Student: This site asks a binder to do two things at once: answer a cluster of positive charges and cover the oily side chains set among them. The target is a RelE/ParE family toxin from Bacteroidota, the toxin half of a type II toxin-antitoxin system.
Target sequence: MAKKSVVWTQTAIKQRREILKYWTLRNKSTVYAEKLIGLIREQVDLIAKNPQAGKHTSHTGTRESAMGNFSIYYKLQRNKIFITAFWDNRQNPKKLLKIIKE
Starting design, a 92-residue minibinder: NIVLLARLLLLLMKDEADIKYGDDDDDDDDDDDDDDDEEMRKIKKSFKRAAKEYMKTGSTKELKKFFKSNPANKIAKAFGMDYEAINYLMKQ

The two are predicted to dock like this:
């Protein structure tokens, strides 16, 4: 079964890195961030195998795939899947700065 | 806590490789391209060596030498980290 190629946009890469940093700093351990990387890989593989399973969003052409409390947003263009965002549906993006300042 | 900082930097390097995992250009991680960023490439390679020694032996001696030899702002730039996060973790 052929697998579609996956490309992460710079925005999605930054979001992914911020989430990994956030959980490492919050937990004072890399264990959960390492688990998240594995879960992301698994979910992206599922997206690549069935790209049309994700929910349509209000942005034309963008679909959403849920991964626990996170969402992976992606577009399907030609034979490629573009991961356009990765987001913690509960996380306030300013929490990392608060942890650092305290 | 230089150990947590080192583990975070390793995690971010592995994550970057995982994202660029097309298997075309990872023969030794030397690219992230930028012709003007030779200093950043050297910092990443020096870090990899120090981290490998820690993982192999449990000794933080080479990690301490790495963090002493390289300013926090250059490490932050090389790894895409906030300068304050690095300083915070180094002070712990």
Where do the two proteins meet?

Tutor: Mostly along the binder's first helix. Its L4, L8, L11, L12 and I19 supply nonpolar contact, while D15 pairs with the target's R16, and D18 with the target's R16 and R41. From the last helix, L89 reaches the target's L25. Structures and outcomes alike are computed, not measured: each effect on binding is inferred from how a structure prediction model scores the interface.

Student: The first candidate carries two substitutions, L8V on the first helix and L89Q on the last. What happens?

Tutor: The pair is expected to hurt binding. L8 lies against the target's K21 and T24; V8 touches T24 and L25 instead. Q89 keeps only a marginal contact with L25. Both changes trim nonpolar surface, a plausible cause, but the two effects can't be separated. The starting design remains the current lead.

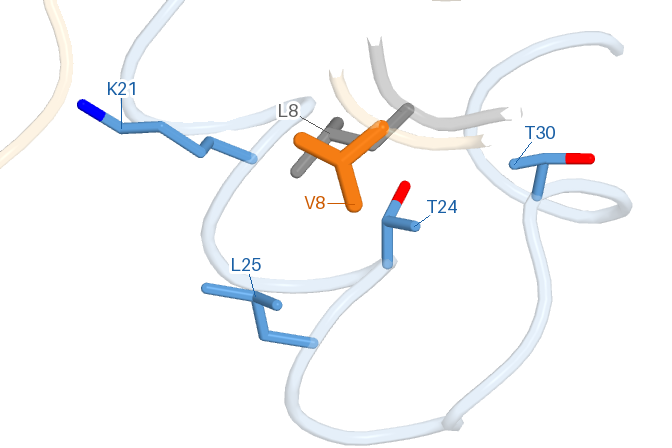
L8V in close-up, with the old side chain gray, the new one orange and target residues K21, T24, L25 and T30 blue. Here and below, any dashes link polar atoms that lie close in one sampled model; the text follows the consensus of the predictions, so the two can differ.

Student: Next, D15L in the middle of the first helix, together with Y88K on the last. How does that candidate fare?

Tutor: It is expected to be a much weaker binder. D15 touches the target's R16, L20 and I37 and forms a salt bridge with R16. L15 touches the same three residues without the charge pairing, and that loss may be the problem. Residue 88 has no steady target contact either way. The pose also shifts, so blame is hard to assign, and the lead stands.

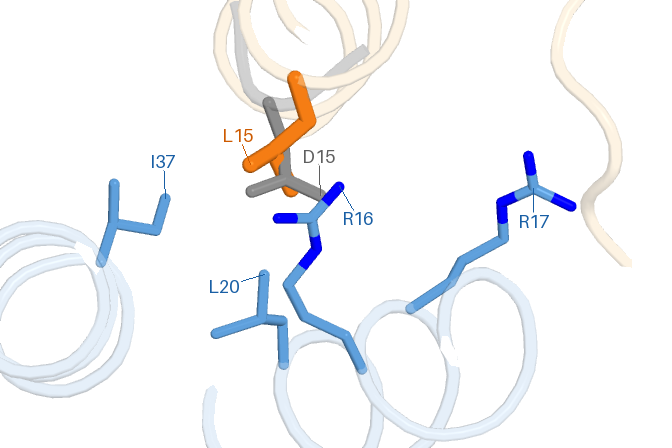
D15L in close-up, with target residues R16, R17, L20 and I37.

Student: What about D25E, in the acidic loop after the first helix?

Tutor: This one is predicted to be tolerated, with binding about the same. Neither D25 nor E25 has a steady target contact in these models, and the negative charge is kept. The lead is unchanged.

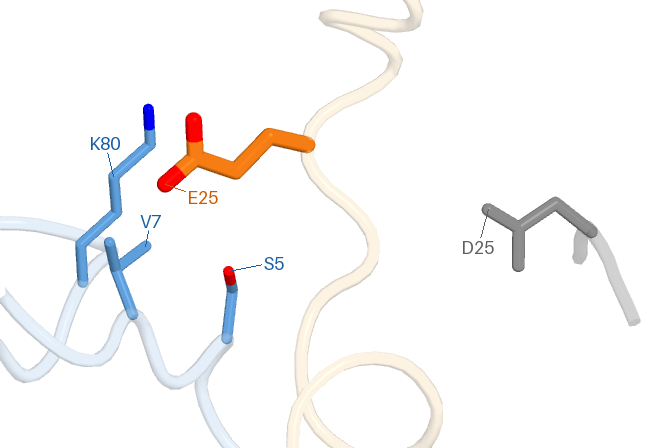
D25E in close-up, the old binder laid onto the new pose, with target residues S5, V7 and K80.

Student: Now R7S and D15Y, both on the first helix. What is the verdict?

Tutor: The predicted effect is strongly negative. Residue 7 only grazes the target's T30 before and after. Y15 touches I37 and R41 but gives up D15's salt bridge with R16, and D18 loses its own bridge to R16 as well. Missing negative charge beside that arginine is a reasonable inference, though the pose moves and two substitutions came together. The lead holds.

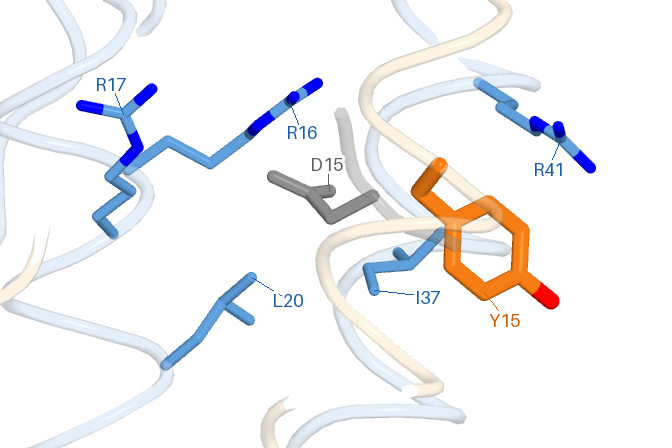
D15Y in close-up, with target residues R16, R17, L20, I37 and R41.

Student: Then D18E, near the end of the first helix, with D27A in the acidic loop. Does that pair matter?

Tutor: Yes, it is expected to help, and the design with E18 and A27 becomes the current lead. The contacts don't explain why. D18 bridges both R16 and R41, whereas E18 bridges only R41 and now sits near the binder's own D82, a like charge. Residue 27 has no steady target contact in either version. Neither substitution can be given the credit.

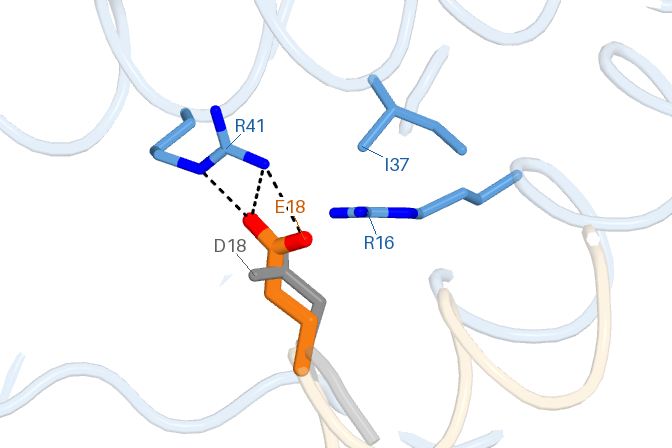
D18E in close-up, with target residues R16, I37 and R41.

Student: On that new lead, D15L is tried alone. What does it do by itself?

Tutor: It is predicted to be very damaging. L15 still touches the target's R16 and I37, but the salt bridge with R16 and the contact with L20 are gone. With no second substitution to confuse matters, the likely reason is that an oily side chain can't answer the arginine's charge. D15 stays in the lead.

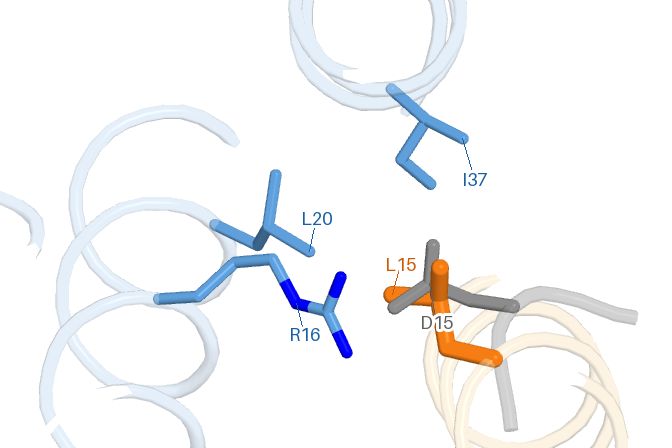
D15L in close-up, with target residues R16, L20 and I37.

Student: And D15V, a smaller nonpolar side chain at the same place?

Tutor: Again the candidate is expected to be a far weaker binder. V15 contacts R16 and I37 without any charge pairing. Elsewhere L4 gains T24 and Y88 gains L25, yet these don't rescue it. The same inference fits: position 15 needs its negative charge. The lead doesn't change.

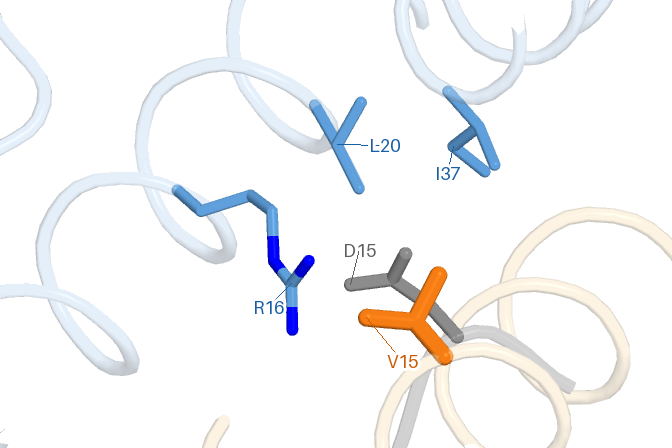
D15V in close-up, with target residues R16, L20 and I37.

Student: The next candidate joins L8R on the first helix to G22F in the loop that follows it. What do the predictions say?

Tutor: They call it highly damaging. L8 rests on the target's K21 and T24, while G22 has no steady contact. The model can't place the altered binder reliably, so there are no new contacts to read. Putting a positive arginine near K21 may repel, but G22F could contribute too. The lead is retained.

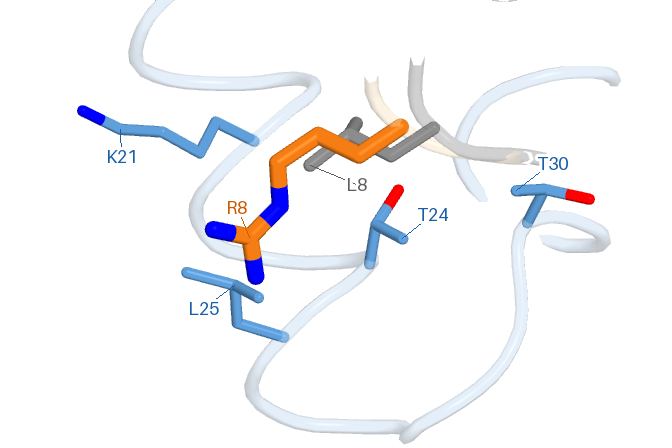
L8R in close-up, the variant laid onto the earlier design's pose, with target residues K21, T24, L25 and T30.

Student: What follows from L12Y, at the center of the first helix?

Tutor: The predicted effect is positive, so Y12 joins E18 and A27 in the current lead. L12 makes nonpolar contact with the target's R17 and L20. Y12 gives up L20 but keeps R17, and its side chain hydrogen-bonds to R17's backbone. An aromatic ring with a polar hydroxyl can do both jobs, which probably helps. D15 also gains a salt bridge with R17, while F79 loses its backbone hydrogen bond there.

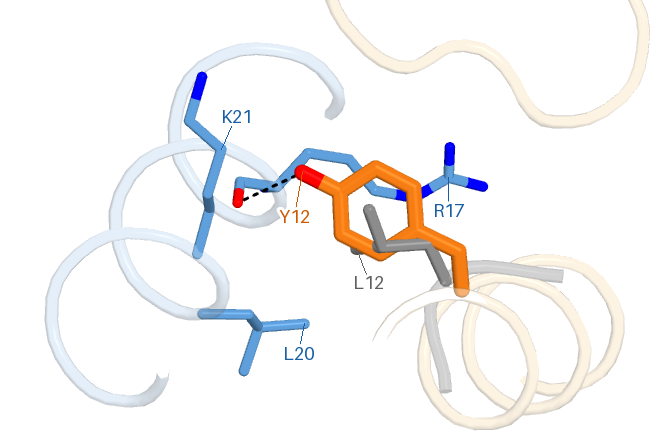
L12Y in close-up, with target residues R17, L20 and K21.

Student: D15M puts a longer nonpolar side chain at position 15. Does it do any better than leucine or valine?

Tutor: No, it too is expected to hurt badly. In this lead D15 bridges both R16 and R17; M15 touches R16 and I37 but pairs with neither arginine. Nearby, Y21 also loses its hydrogen bond to R41. Lost charge remains the simplest inference, and the lead keeps D15.

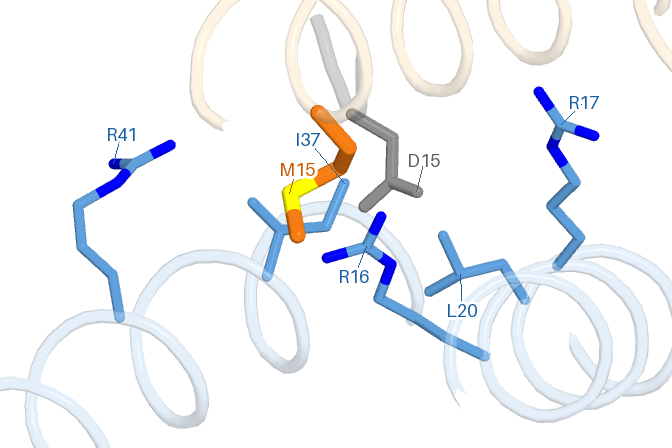
D15M in close-up, with target residues R16, R17, L20, I37 and R41.

Student: L4A shortens a side chain at the start of the first helix. What is the effect?

Tutor: Binding is predicted to be much weaker. L4 covers the target's T24, K28 and S29, and A4 has no steady contact with any of them. Alanine is probably too small to reach. L8 also loses K21, and new contacts from L11 and Y88 don't make up for it. The lead keeps L4.

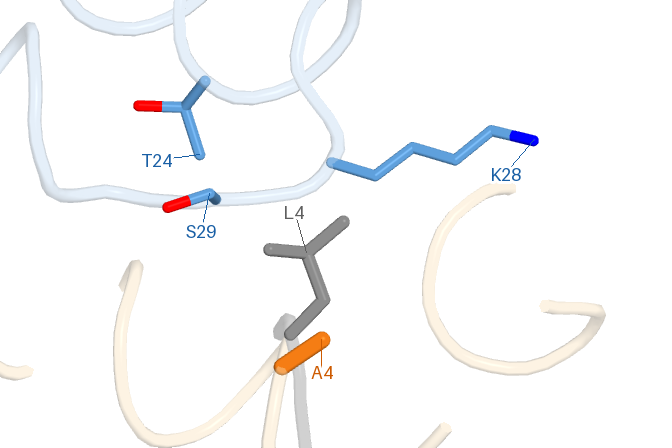
L4A in close-up, with target residues T24, K28 and S29.

Student: How about L11M, one nonpolar side chain for another?

Tutor: This substitution is predicted to be damaging, though less drastically. L11 sits against the target's A33, E34 and I37; M11 keeps all three and adds L20 and T30. Its own contacts therefore don't explain the drop. The loop's D25 loses a salt bridge with K80, which may contribute. The lead stays put.

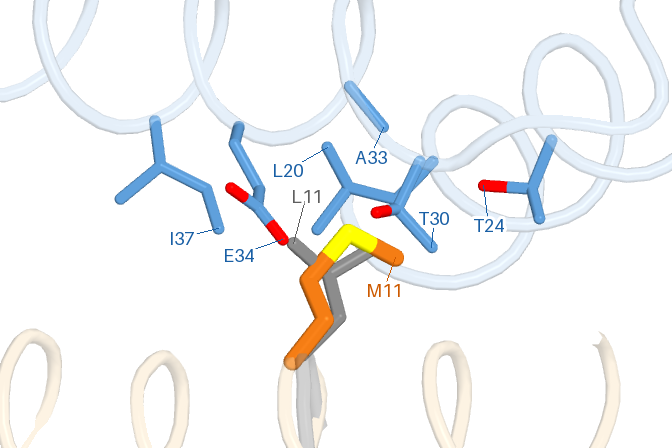
L11M in close-up, with target residues L20, T24, T30, A33, E34 and I37.

Student: And I19F, a larger aromatic side chain near the end of the first helix?

Tutor: It is expected to be neutral. I19 touches the target's W8, I13 and R16. F19 gives up I13 but reaches I37, I40 and R41, while Y21 loses its contacts with R41. Those gains and losses may roughly cancel. The lead remains as it was.

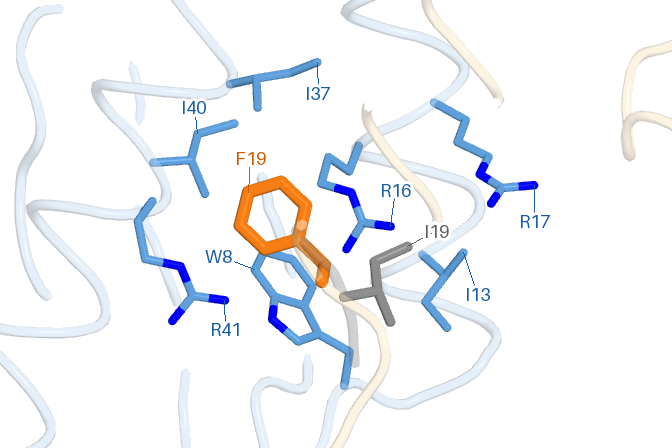
I19F in close-up, with target residues W8, I13, R16, R17, I37, I40 and R41.

Student: D24Q removes a charge from the acidic loop. Does binding change?

Tutor: Hardly at all: the substitution is predicted to be tolerated. Residue 24 hydrogen-bonds to the target's S5 through its backbone, and Q24 keeps that bond. The side chain's charge appears to matter little here. The lead is not replaced.

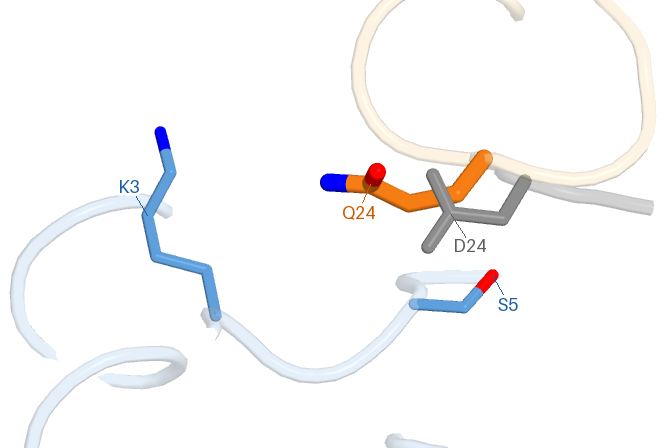
D24Q in close-up, with target residues K3 and S5.

Student: The next candidate combines Y12K with E16A, both on the first helix. What becomes of it?

Tutor: It is expected to be a far weaker binder. Y12 contacts R17 and hydrogen-bonds to its backbone, while E16 only grazes R17. The variant has no reliable modelled pose. A lysine facing R17 and K21 adds positive charge to positive charge, and E16A removes a negative one, so either may contribute. The lead keeps Y12 and E16.

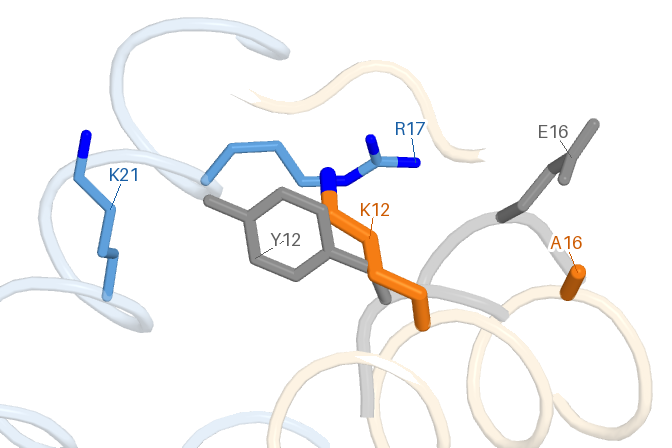
Y12K and E16A in close-up, the variant laid onto the earlier design's pose, with target residues R17 and K21.

Student: What about E18D with D23G, at the helix end and in the loop?

Tutor: Binding is predicted to be about the same. E18 bridges R41; D18 bridges both R16 and R41, so the negative charge still has partners. D23 skims S5, V6 and V7, while G23 only skims R41. Against that, Y21 loses R41 and G22 loses its backbone hydrogen bond with V6. The lead is kept.

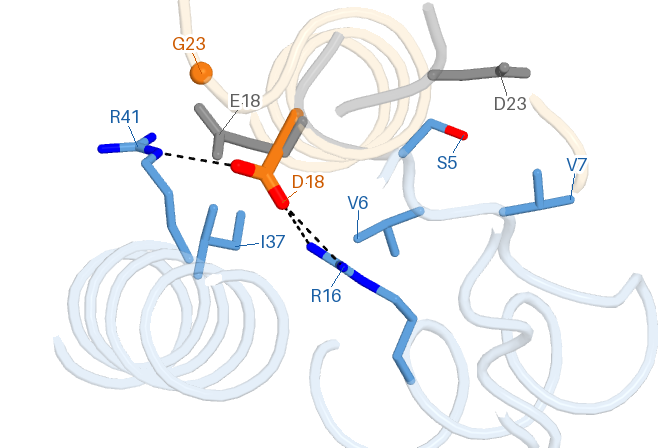
E18D and D23G in close-up, with target residues S5, V6, V7, R16, I37 and R41.

Student: Which design is best overall, and what does this target want from a binder?

Tutor: The best is the lead carrying D18E, D27A and L12Y, predicted to bind far better than the start.
Final design: NIVLLARLLLLYMKDEAEIKYGDDDDADDDDDDDDDDEEMRKIKKSFKRAAKEYMKTGSTKELKKFFKSNPANKIAKAFGMDYEAINYLMKQ

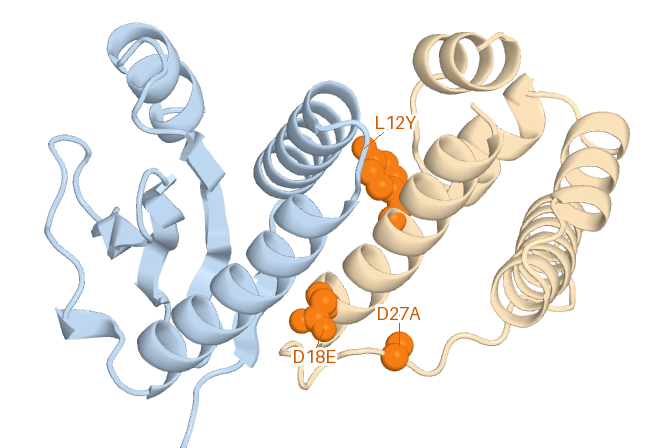
The whole final complex, with the target pale blue, the binder pale orange and the side chains that differ from the start as orange spheres.

Tutor: The predictions favor a first helix that mixes acid with nonpolar contact. Position 15 is the clearest case: keep aspartate facing R16 and R17, because leucine, valine and methionine each fail alone, and tyrosine fails alongside R7S. Position 12 favors tyrosine over leucine; lysine looks poor, though it was tried only with E16A. Position 4 needs leucine's reach across T24, K28 and S29, and position 11 prefers leucine to methionine for reasons the contacts leave open. Leucine at 8 seems worth keeping, but both replacements came with a second substitution. Position 18 should stay acidic, with no clear choice between aspartate and glutamate. Position 19 accepts isoleucine or phenylalanine, and the loop tolerates D25E and D24Q. Above all, avoid swapping the acid at 15 for an oily side chain, cutting back leucine at 4, or adding positive charge opposite the target's arginines and lysines.